# Mutations in an antibody Fv designed against MutS

The target is the bacterial DNA mismatch repair protein MutS, possibly a single domain of it.

Target sequence: MTPTSRNSESDSDAVEHEVEPVLDLHTFRPSEVADLVTEYLRACRARGFTTVELIHGKGSGALARTVHATLSRLDTVESFELGHGPRGGWGRTRVRLRN

Starting Fv, numbered sequentially along each chain: VH: QVQLQESGPGLVKPSETLSLTCAVSGYIISPLQTWGWIRQPPGKGLEWIGSIRHKGSTDYNPSLKSRVTISVDTSKNQFSLKLSSVTAADTAVYYCAGYDIVLQALGNWGQGTLVTVSS VL: QSVLTQPPSVSAAPGQKVTISCSGSSSNIGRNRVSWYQQLPGTAPKLLIYDNSRRPSGIPDRFSGSKSGTSATLGITGLQTGDEADYYCGTLDSSGRQVFGGGTKLEIK

Predicted starting complex, target first:
């Protein structure tokens, strides 16, 4: 739970309705990613989100490959794709959650 | 709601080990939080000591790394700090805190406990 | 000793506005999100602003945050005597480690 949702369930709902769910993974090691992504997507799905964005950066590609391998194993994931375009392109992955 | 409470001795002798425990209530330790220790010498600013993730992976302030051990006991929903070879410079209020990975901020803080290093 | 630079103190009269600056580098503020913490006298810090500009529930909209380049700013309008506190900026460095500013004491005169 976030500090805002720590204060009340209505705070969590307000944040979820106003903020696109984005998790920035660029400061984490690839070995940490599977648990982070799995738990984050579970929390987002429980709150009714259907689209989630994961930021992993471009780097060597190791983090992105780990994210995609994790997503491929999750039954809660309908599909995912790298971002495209001049801003945020393939340093991000958009995830569609199954509901 | 999430609450954090520090516990441990308030007085530690020079050269000995400072040892604190943080009890977490209101939530079960999970992958979405990183749990940390921050200290504040009297009248001074905040200094991050280190953090631990729920599976035991740690990260430490390089200036303290040789003397710091942080551990987690998920069965007790607790994490702890040991700081070895203390001197008077280690006198501070010690806070445990939860870093929320989604917010990218320290969202939950304990009340703090003063630890004095003195003979 | 602090990685992020803040003025040591600021002061203003009740009802006025202040800003508190936080200066970092491309390796911390330039690539990571900024948070602000309020520490009332004798208490633990509490989260005031996260994600550069967002307020947790219970924080009034007279508190605002922004980030530009390698610097961040906390704004406080409609100053009240209860706002007298120390204010810290925080972010992650390039290794994902938490760093803080040195703190700014706000005096209400």
């Amino acid at each position: 739970m976030t500090p805002t949702s720590r204060n009340s369930e209505s705070d969590s709902d307000a944040v979820e309705h106003e903020v696109e769910p984005v998790l920035d993974l660029h400061t984490f090691r690839p070995s940490e990613v599977a648990d982070l992504v799995t738990e984050y997507l579970r929390a987002c799905r429980a709150r009714g989100f259907t689209t989630v964005e994961l930021i992993h950066g471009k780097g060597s590609g190791a983090l992105a490959r780990t994210v995609h391998a994790t997503l491929s194993r999750l039954d809660t994931v309908e599909s995912f794709e790298l971002g495209h375009g001049p801003r945020g392109g393939w340093g991000r992955t958009r995830v569609r959650l199954r509901n | 709601q999430v609450q954090l409470q520090e516990s441990g001795p308030g007085l530690v002798k020079p050269s000995e080990t400072l040892s604190l425990t943080c009890a977490v209530s209101g939530y079960i330790i999970s992958p979405l939080q990183t749990w940390g220790w921050i200290r504040q010498p009297p009248g001074k600013g905040l200094e991050w000591i280190g953090s631990i993730r729920h599976k035991g992976s740690t990260d430490y302030n390089p200036s303290l790394k040789s003397r710091v051990t942080i551990s987690v006991d998920t069965s007790k929903n607790q994490f702890s700090l040991k700081l070895s070879s203390v001197t008077a410079a280690d006198t501070a209020v010690y806070y445990c805190a939860g870093y929320d990975i989604v917010l990218q901020a320290l969202g939950n803080w304990g009340q703090g406990t003063l630890v004095t290093v003195s003979s | 000793q602090s990685v992020l630079t803040q003025p040591p103190s600021v002061s203003a009269a009740p009802g006025q506005k202040v800003t508190i600056s936080c200066s970092g580098s491309s390796s911390n503020i330039g690539r990571n999100r900024v948070s602000w913490y309020q520490q009332l006298p004798g208490t633990a810090p509490k989260l005031l602003i996260y994600d550069n500009s967002r307020r947790p529930s219970g924080i009034p909209d007279r508190f605002s945050g922004s980030k530009s380049g390698t610097s961040a700013t906390l704004g406080i309008t409609g100053l009240q005597t209860g706002d007298e506190a120390d204010y810290y900026c925080g972010t992650l460095d390039s290794s994902g480690r938490q760093v803080f500013g040195g703190g700014t004491k706000l005096e209400i005169k």

All structures and binding outcomes are computed predictions, and none has been tested by experiment.

1. There is reason to expect that heavy-chain P31F + light-chain R33E makes binding much weaker than in the parent, here the starting design. In the parent, Pro31 rests against target Asp35 and Glu39, and Arg33 forms a salt bridge with target Asp24. The variant cannot be placed reliably. A bulky ring may crowd the target helix, and glutamate may repel Asp24, but the two effects cannot be separated.

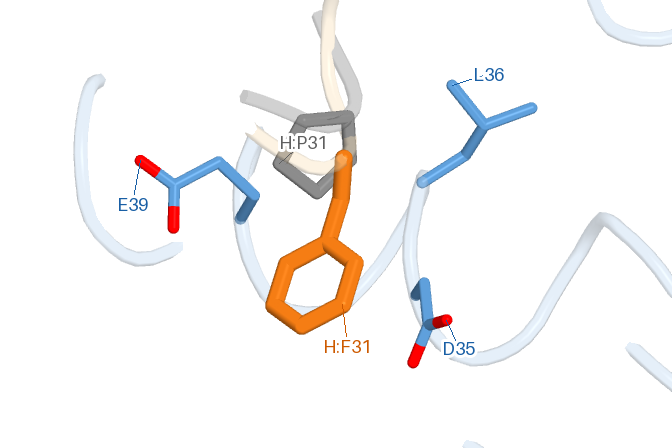
Heavy-chain P31F is overlaid on the parent's pose near target Asp35, Leu36 and Glu39, with the old side chain gray, the new one orange and target residues blue. Each close-up shows one of several predicted models, with close polar atoms joined by dashes; the text follows the consensus of the predictions, so the two can differ.

2. The light-chain Y50T variant's predicted binding parallels the parent's. Neither residue at this framework position touches the target consistently. The pose shifts and heavy-chain Ile101 loses contact with target Leu36, at no apparent cost. The parent is kept.

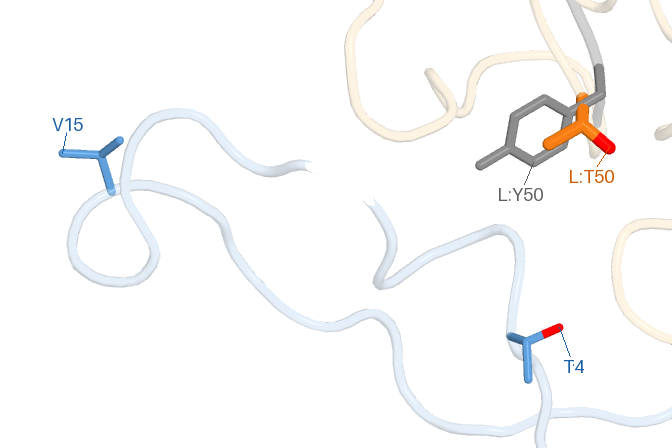
Light-chain Y50T is shown with target Thr4 and Val15.

3. The predicted interface with heavy-chain K55R is likely about as good as the parent's. In CDR-H2, Lys55 both packs against target Asp35 and forms a salt bridge with it. Arginine keeps only the salt bridge, which suggests that the charge matters more than the exact shape. Lysine stays.

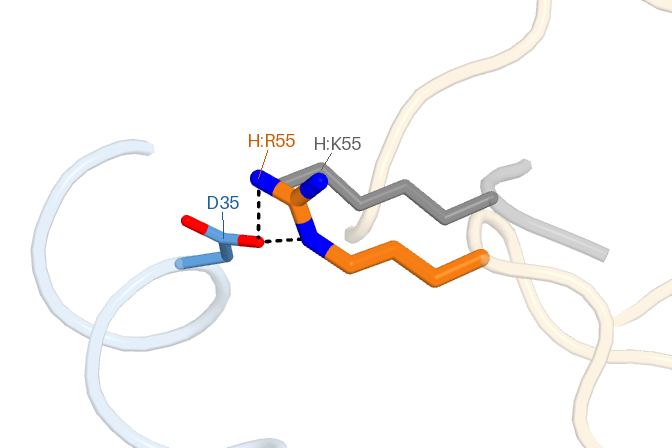
Heavy-chain K55R is shown with target Asp35.

4. Light-chain S57N is predicted to be inconsequential. Neither serine nor asparagine at this CDR-L2 position engages the target steadily. The shifted pose adds a hydrogen bond from heavy-chain Ser57 to target Glu32, but the design does not displace the parent.

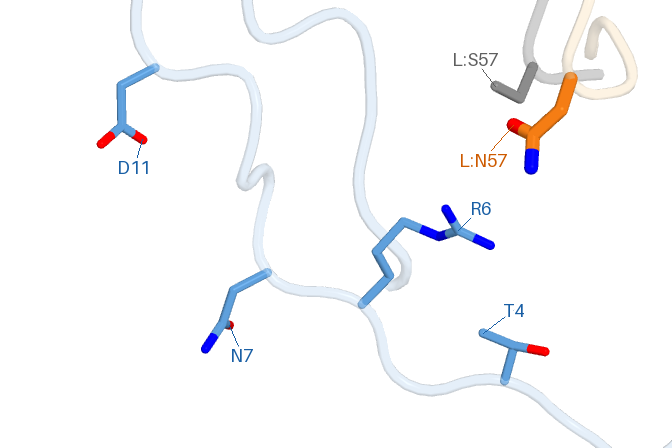
Light-chain S57N is shown with target Thr4, Arg6, Asn7 and Asp11.

5. For heavy-chain S57A, predicted binding is essentially unchanged. The CDR-H2 serine hydrogen-bonds to target Arg29, whereas alanine, lacking the hydroxyl, only grazes Arg29 and Glu32. As the pose shifts, light-chain Arg31 replaces light-chain Asn32 in bonding to target His26, and light-chain Arg33 loses its bridge to target Asp24. The serine's bond appears dispensable, though the parent is kept.

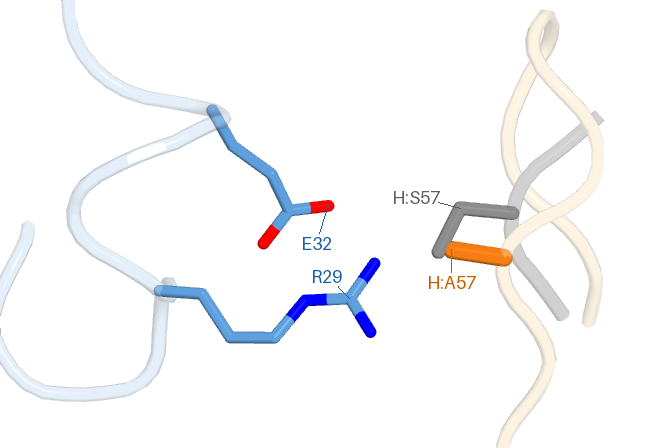
Heavy-chain S57A is shown with target Arg29 and Glu32.

6. With heavy-chain S57R, predicted binding holds steady. In place of the serine's hydrogen bond, arginine packs against target Arg29 and Glu32 and forms a salt bridge with the latter. It also brings a positive charge close to Arg29, so attraction and repulsion may cancel. Serine stays.

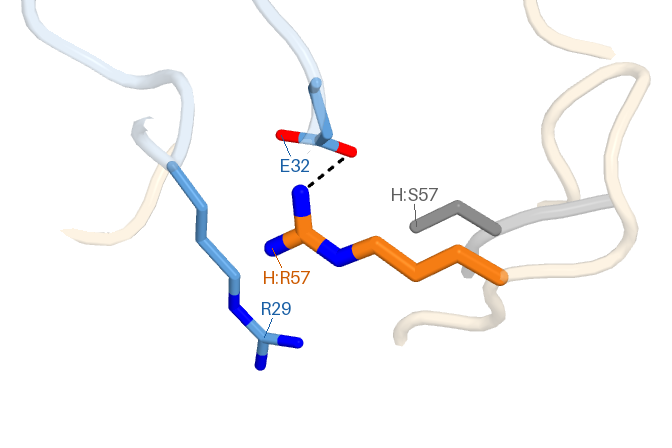
Heavy-chain S57R is shown with target Arg29 and Glu32.

7. Heavy-chain Q33L + light-chain P56N is expected to make binding neither stronger nor weaker. Neither position, in CDR-H1 and CDR-L2 respectively, holds a target contact before or after. In the shifted pose, the heavy chain gains contacts with target Arg29, Glu32 and Arg47 but loses Pro31's packing on target Asp35, and the light chain loses bonds to target His26 and Asp24. These changes may balance, and neither mutation is kept.

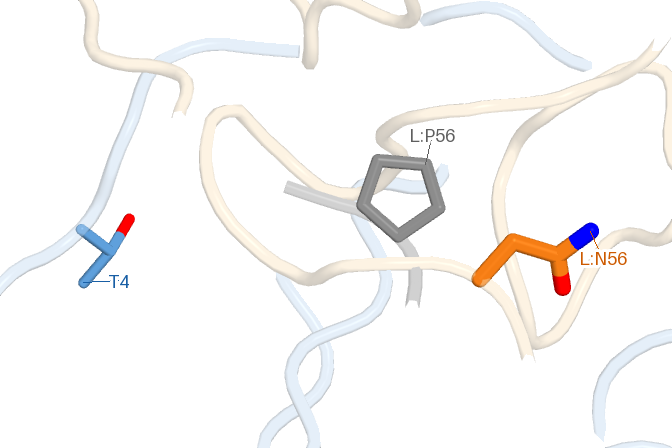
Light-chain P56N is shown with target Thr4.

8. The heavy-chain I101L variant's computed binding matches the parent's. Both isomers pack from CDR-H3 against target Phe28 and Leu36, so this hydrophobic patch seems to accept either. Surrounding contacts rearrange, with gains at target Val22, Asp24 and Arg47 and losses at His26, Arg29 and Glu32. Isoleucine stays.

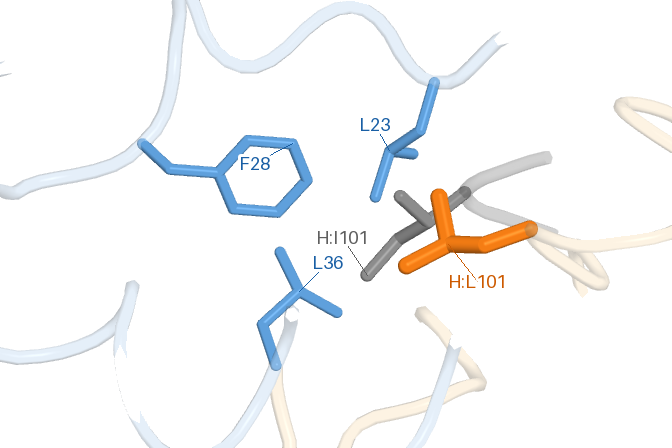
Heavy-chain I101L is shown with target Leu23, Phe28 and Leu36.

9. The predicted interface with heavy-chain R53G is far worse than the parent's. Arg53, in CDR-H2, lies against target Phe28 and Glu32 and forms a salt bridge with Glu32. With glycine, no dependable pose emerges. The arginine probably anchors the binder through both its long side chain and its charge, although glycine may also loosen the loop.

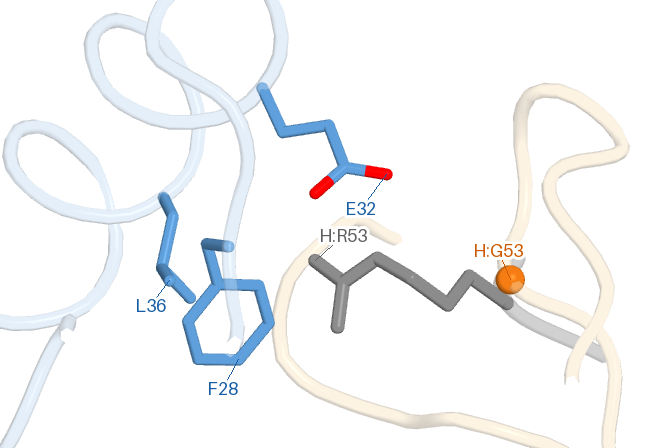
Heavy-chain R53G is shown with target Phe28, Glu32 and Leu36.

10. The computed effect of heavy-chain Y27H is negligible. Neither ring at this CDR-H1 position makes a lasting target contact, so there is little to lose despite a shift in pose. Tyrosine stays.

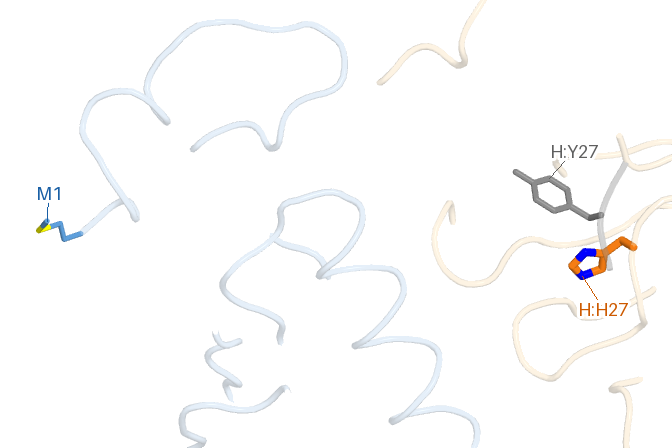
Heavy-chain Y27H is shown with target Met1.

11. For light-chain R54Y + G96N, predicted binding is weakened relative to the parent. Arg54 in CDR-L2 only brushes target Val19, as Gly96 in CDR-L3 does target Thr27, and the variant has no well-defined pose. Such marginal contacts do not explain the decline, and neither mutation can be singled out.

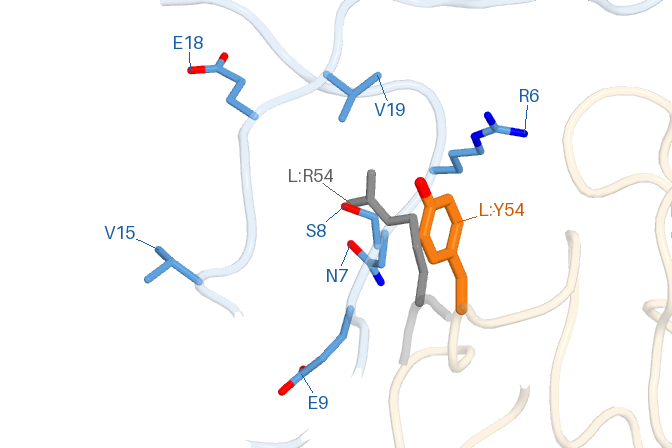
Light-chain R54Y is shown with target Arg6, Asn7, Ser8, Glu9, Val15, Glu18 and Val19.

12. With heavy-chain L103G + light-chain R31E, predicted binding weakens sharply. Leu103 in CDR-H3 has no consistent target contact, and Arg31 in CDR-L1 only just reaches target His26. The variant's placement is uncertain, and the contacts offer no explanation. Added loop flexibility or a new negative charge facing an acidic surface could be responsible.

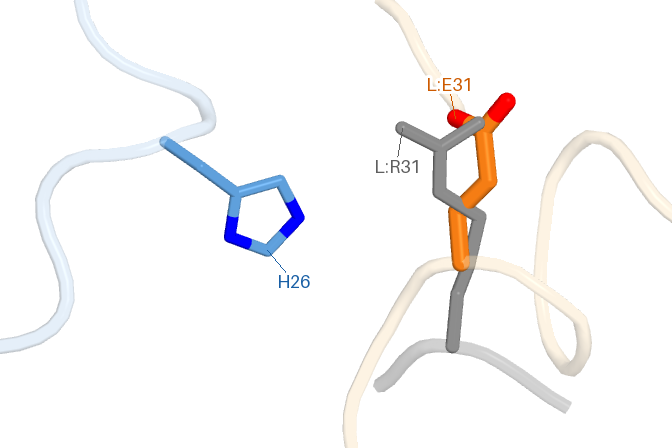
Light-chain R31E is shown with target His26.

13. There is reason to expect that light-chain G96R makes binding stronger. Where glycine scarcely meets target Thr27, arginine packs against Thr27 and Arg29. The pose shifts: heavy-chain His54 meets target Asp35, and heavy-chain Asp59 forms a salt bridge with Arg29, which loses its bond to heavy-chain Ser57. The added packing and bridge plausibly outweigh the repulsion between the two arginines. This design becomes the parent.

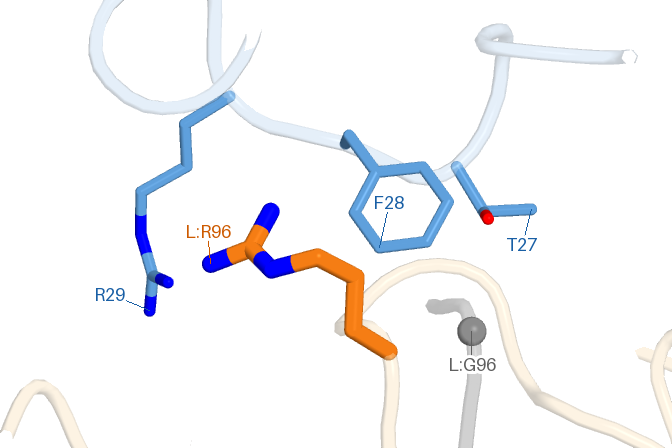
Light-chain G96R is shown with target Thr27, Phe28 and Arg29.

14. The heavy-chain S30N + P31D variant's predicted binding is on a par with the parent's. Position 30 in CDR-H1 has no steady contact with either residue, and aspartate gives up Pro31's packing against target Asp35 and Glu39. The binder adopts a different pose, perhaps avoiding those like charges, so the tie says little about how aspartate fits the original site. The parent is kept.

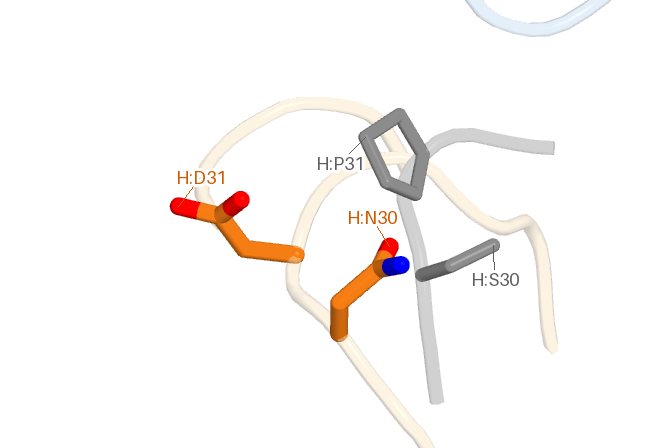
Heavy-chain S30N + P31D is shown with the parent overlaid on the new pose and no target residue near enough to draw.

15. The predicted interface with heavy-chain S30N + L103R is better than the parent's. Unlike serine, Asn30 lightly touches target Glu39, while Arg103, like leucine, has no steady partner. The shifted pose lets light-chain Arg96 form a salt bridge with target Glu32. That bridge and the extra positive charge may help, but neither mutation is tested alone. Both are carried into the new parent.

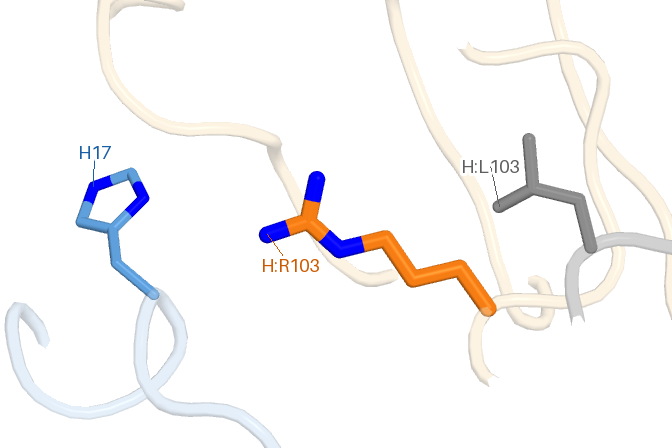
Heavy-chain L103R is shown with target His17.

16. Heavy-chain I101F + light-chain L92W is predicted to be strongly detrimental. Ile101 in this parent packs against target Leu23, Phe28 and Leu36, and phenylalanine retains only the last two. In CDR-L3, tryptophan touches target Thr27 just as leucine does, and light-chain Arg96 gains contact with target Phe28. These modest changes hardly account for so large a drop, though either larger ring may fit poorly. Neither is kept.

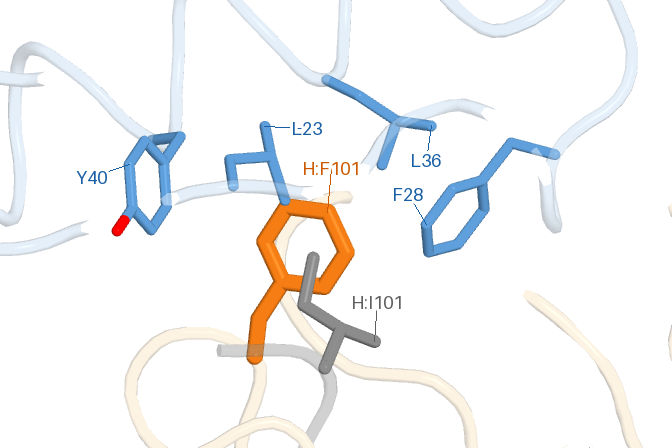
Heavy-chain I101F is shown with target Leu23, Phe28, Leu36 and Tyr40.

17. For heavy-chain Q33Y, predicted binding is improved relative to the parent. Glutamine has no regular partner, whereas tyrosine packs against target His17. Nearby in CDR-H1, Gly26 gains a backbone-to-backbone hydrogen bond with target Val15, Tyr27 packs against Val15, and Ile28 meets target Ala14. Since leucine here made no steady contact in design 7, the longer aromatic side chain may be what secures this target loop. The mutation is kept.

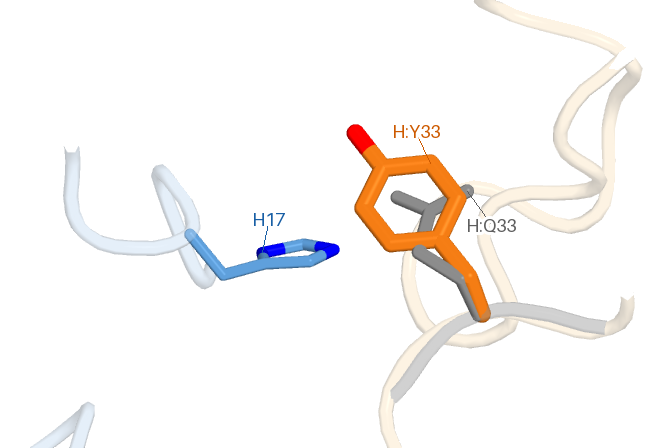
Heavy-chain Q33Y is shown with target His17, with the parent overlaid on the new pose.

Design 17 is the best overall, combining heavy-chain S30N + Q33Y + L103R with light-chain G96R. Its interface is modelled with confidence, and its predicted binding is far better than that of the starting design.

Final Fv: VH: QVQLQESGPGLVKPSETLSLTCAVSGYIINPLYTWGWIRQPPGKGLEWIGSIRHKGSTDYNPSLKSRVTISVDTSKNQFSLKLSSVTAADTAVYYCAGYDIVRQALGNWGQGTLVTVSS VL: QSVLTQPPSVSAAPGQKVTISCSGSSSNIGRNRVSWYQQLPGTAPKLLIYDNSRRPSGIPDRFSGSKSGTSATLGITGLQTGDEADYYCGTLDSSRRQVFGGGTKLEIK

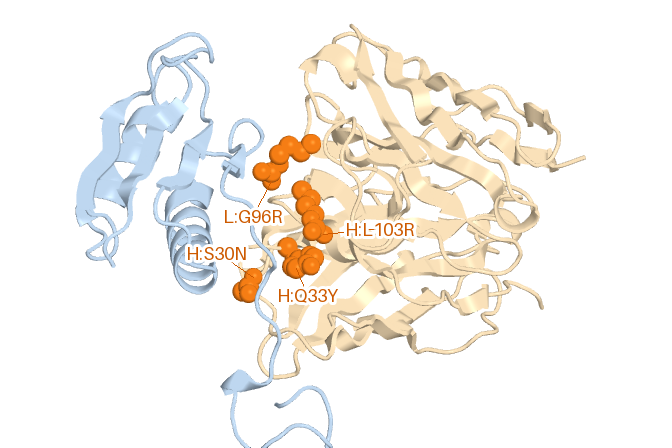
The final complex shows the target in pale blue, the binder in pale orange and side chains that differ from the start as orange spheres.

The predictions favor a hydrophobic center with an aliphatic residue at heavy-chain position 101, against target Leu23, Phe28 and Leu36, and heavy-chain Arg53 lying on Phe28. Heavy-chain Pro31, Leu32 and Val102 extend the packing along the target helix from Asp35 to Tyr40. An aromatic residue at heavy-chain position 33 is favored against target His17, with neighboring CDR-H1 residues holding target Ala14 and Val15.

Around this center, the models favor mostly positive side chains. Heavy-chain Lys55, for which arginine also serves, pairs with target Asp35, and light-chain Arg33 with target Asp24. Light-chain Arg96 packs on target Thr27 and pairs with target Glu32. In the final model, heavy-chain Arg103 and light-chain Arg54 both bridge to target Glu20, though neither contact is tested alone. Target Arg29 takes an acidic partner, heavy-chain Asp59. Heavy-chain position 57 tolerates serine, alanine or arginine in the starting design.

The clearest change to avoid is removal of the heavy-chain Arg53 side chain. On evidence from paired mutations only, the predictions also disfavor glutamate at light-chain positions 31 and 33, loss of light-chain Arg54, glycine at heavy-chain position 103, and large rings at heavy-chain positions 31 and 101 or light-chain position 92.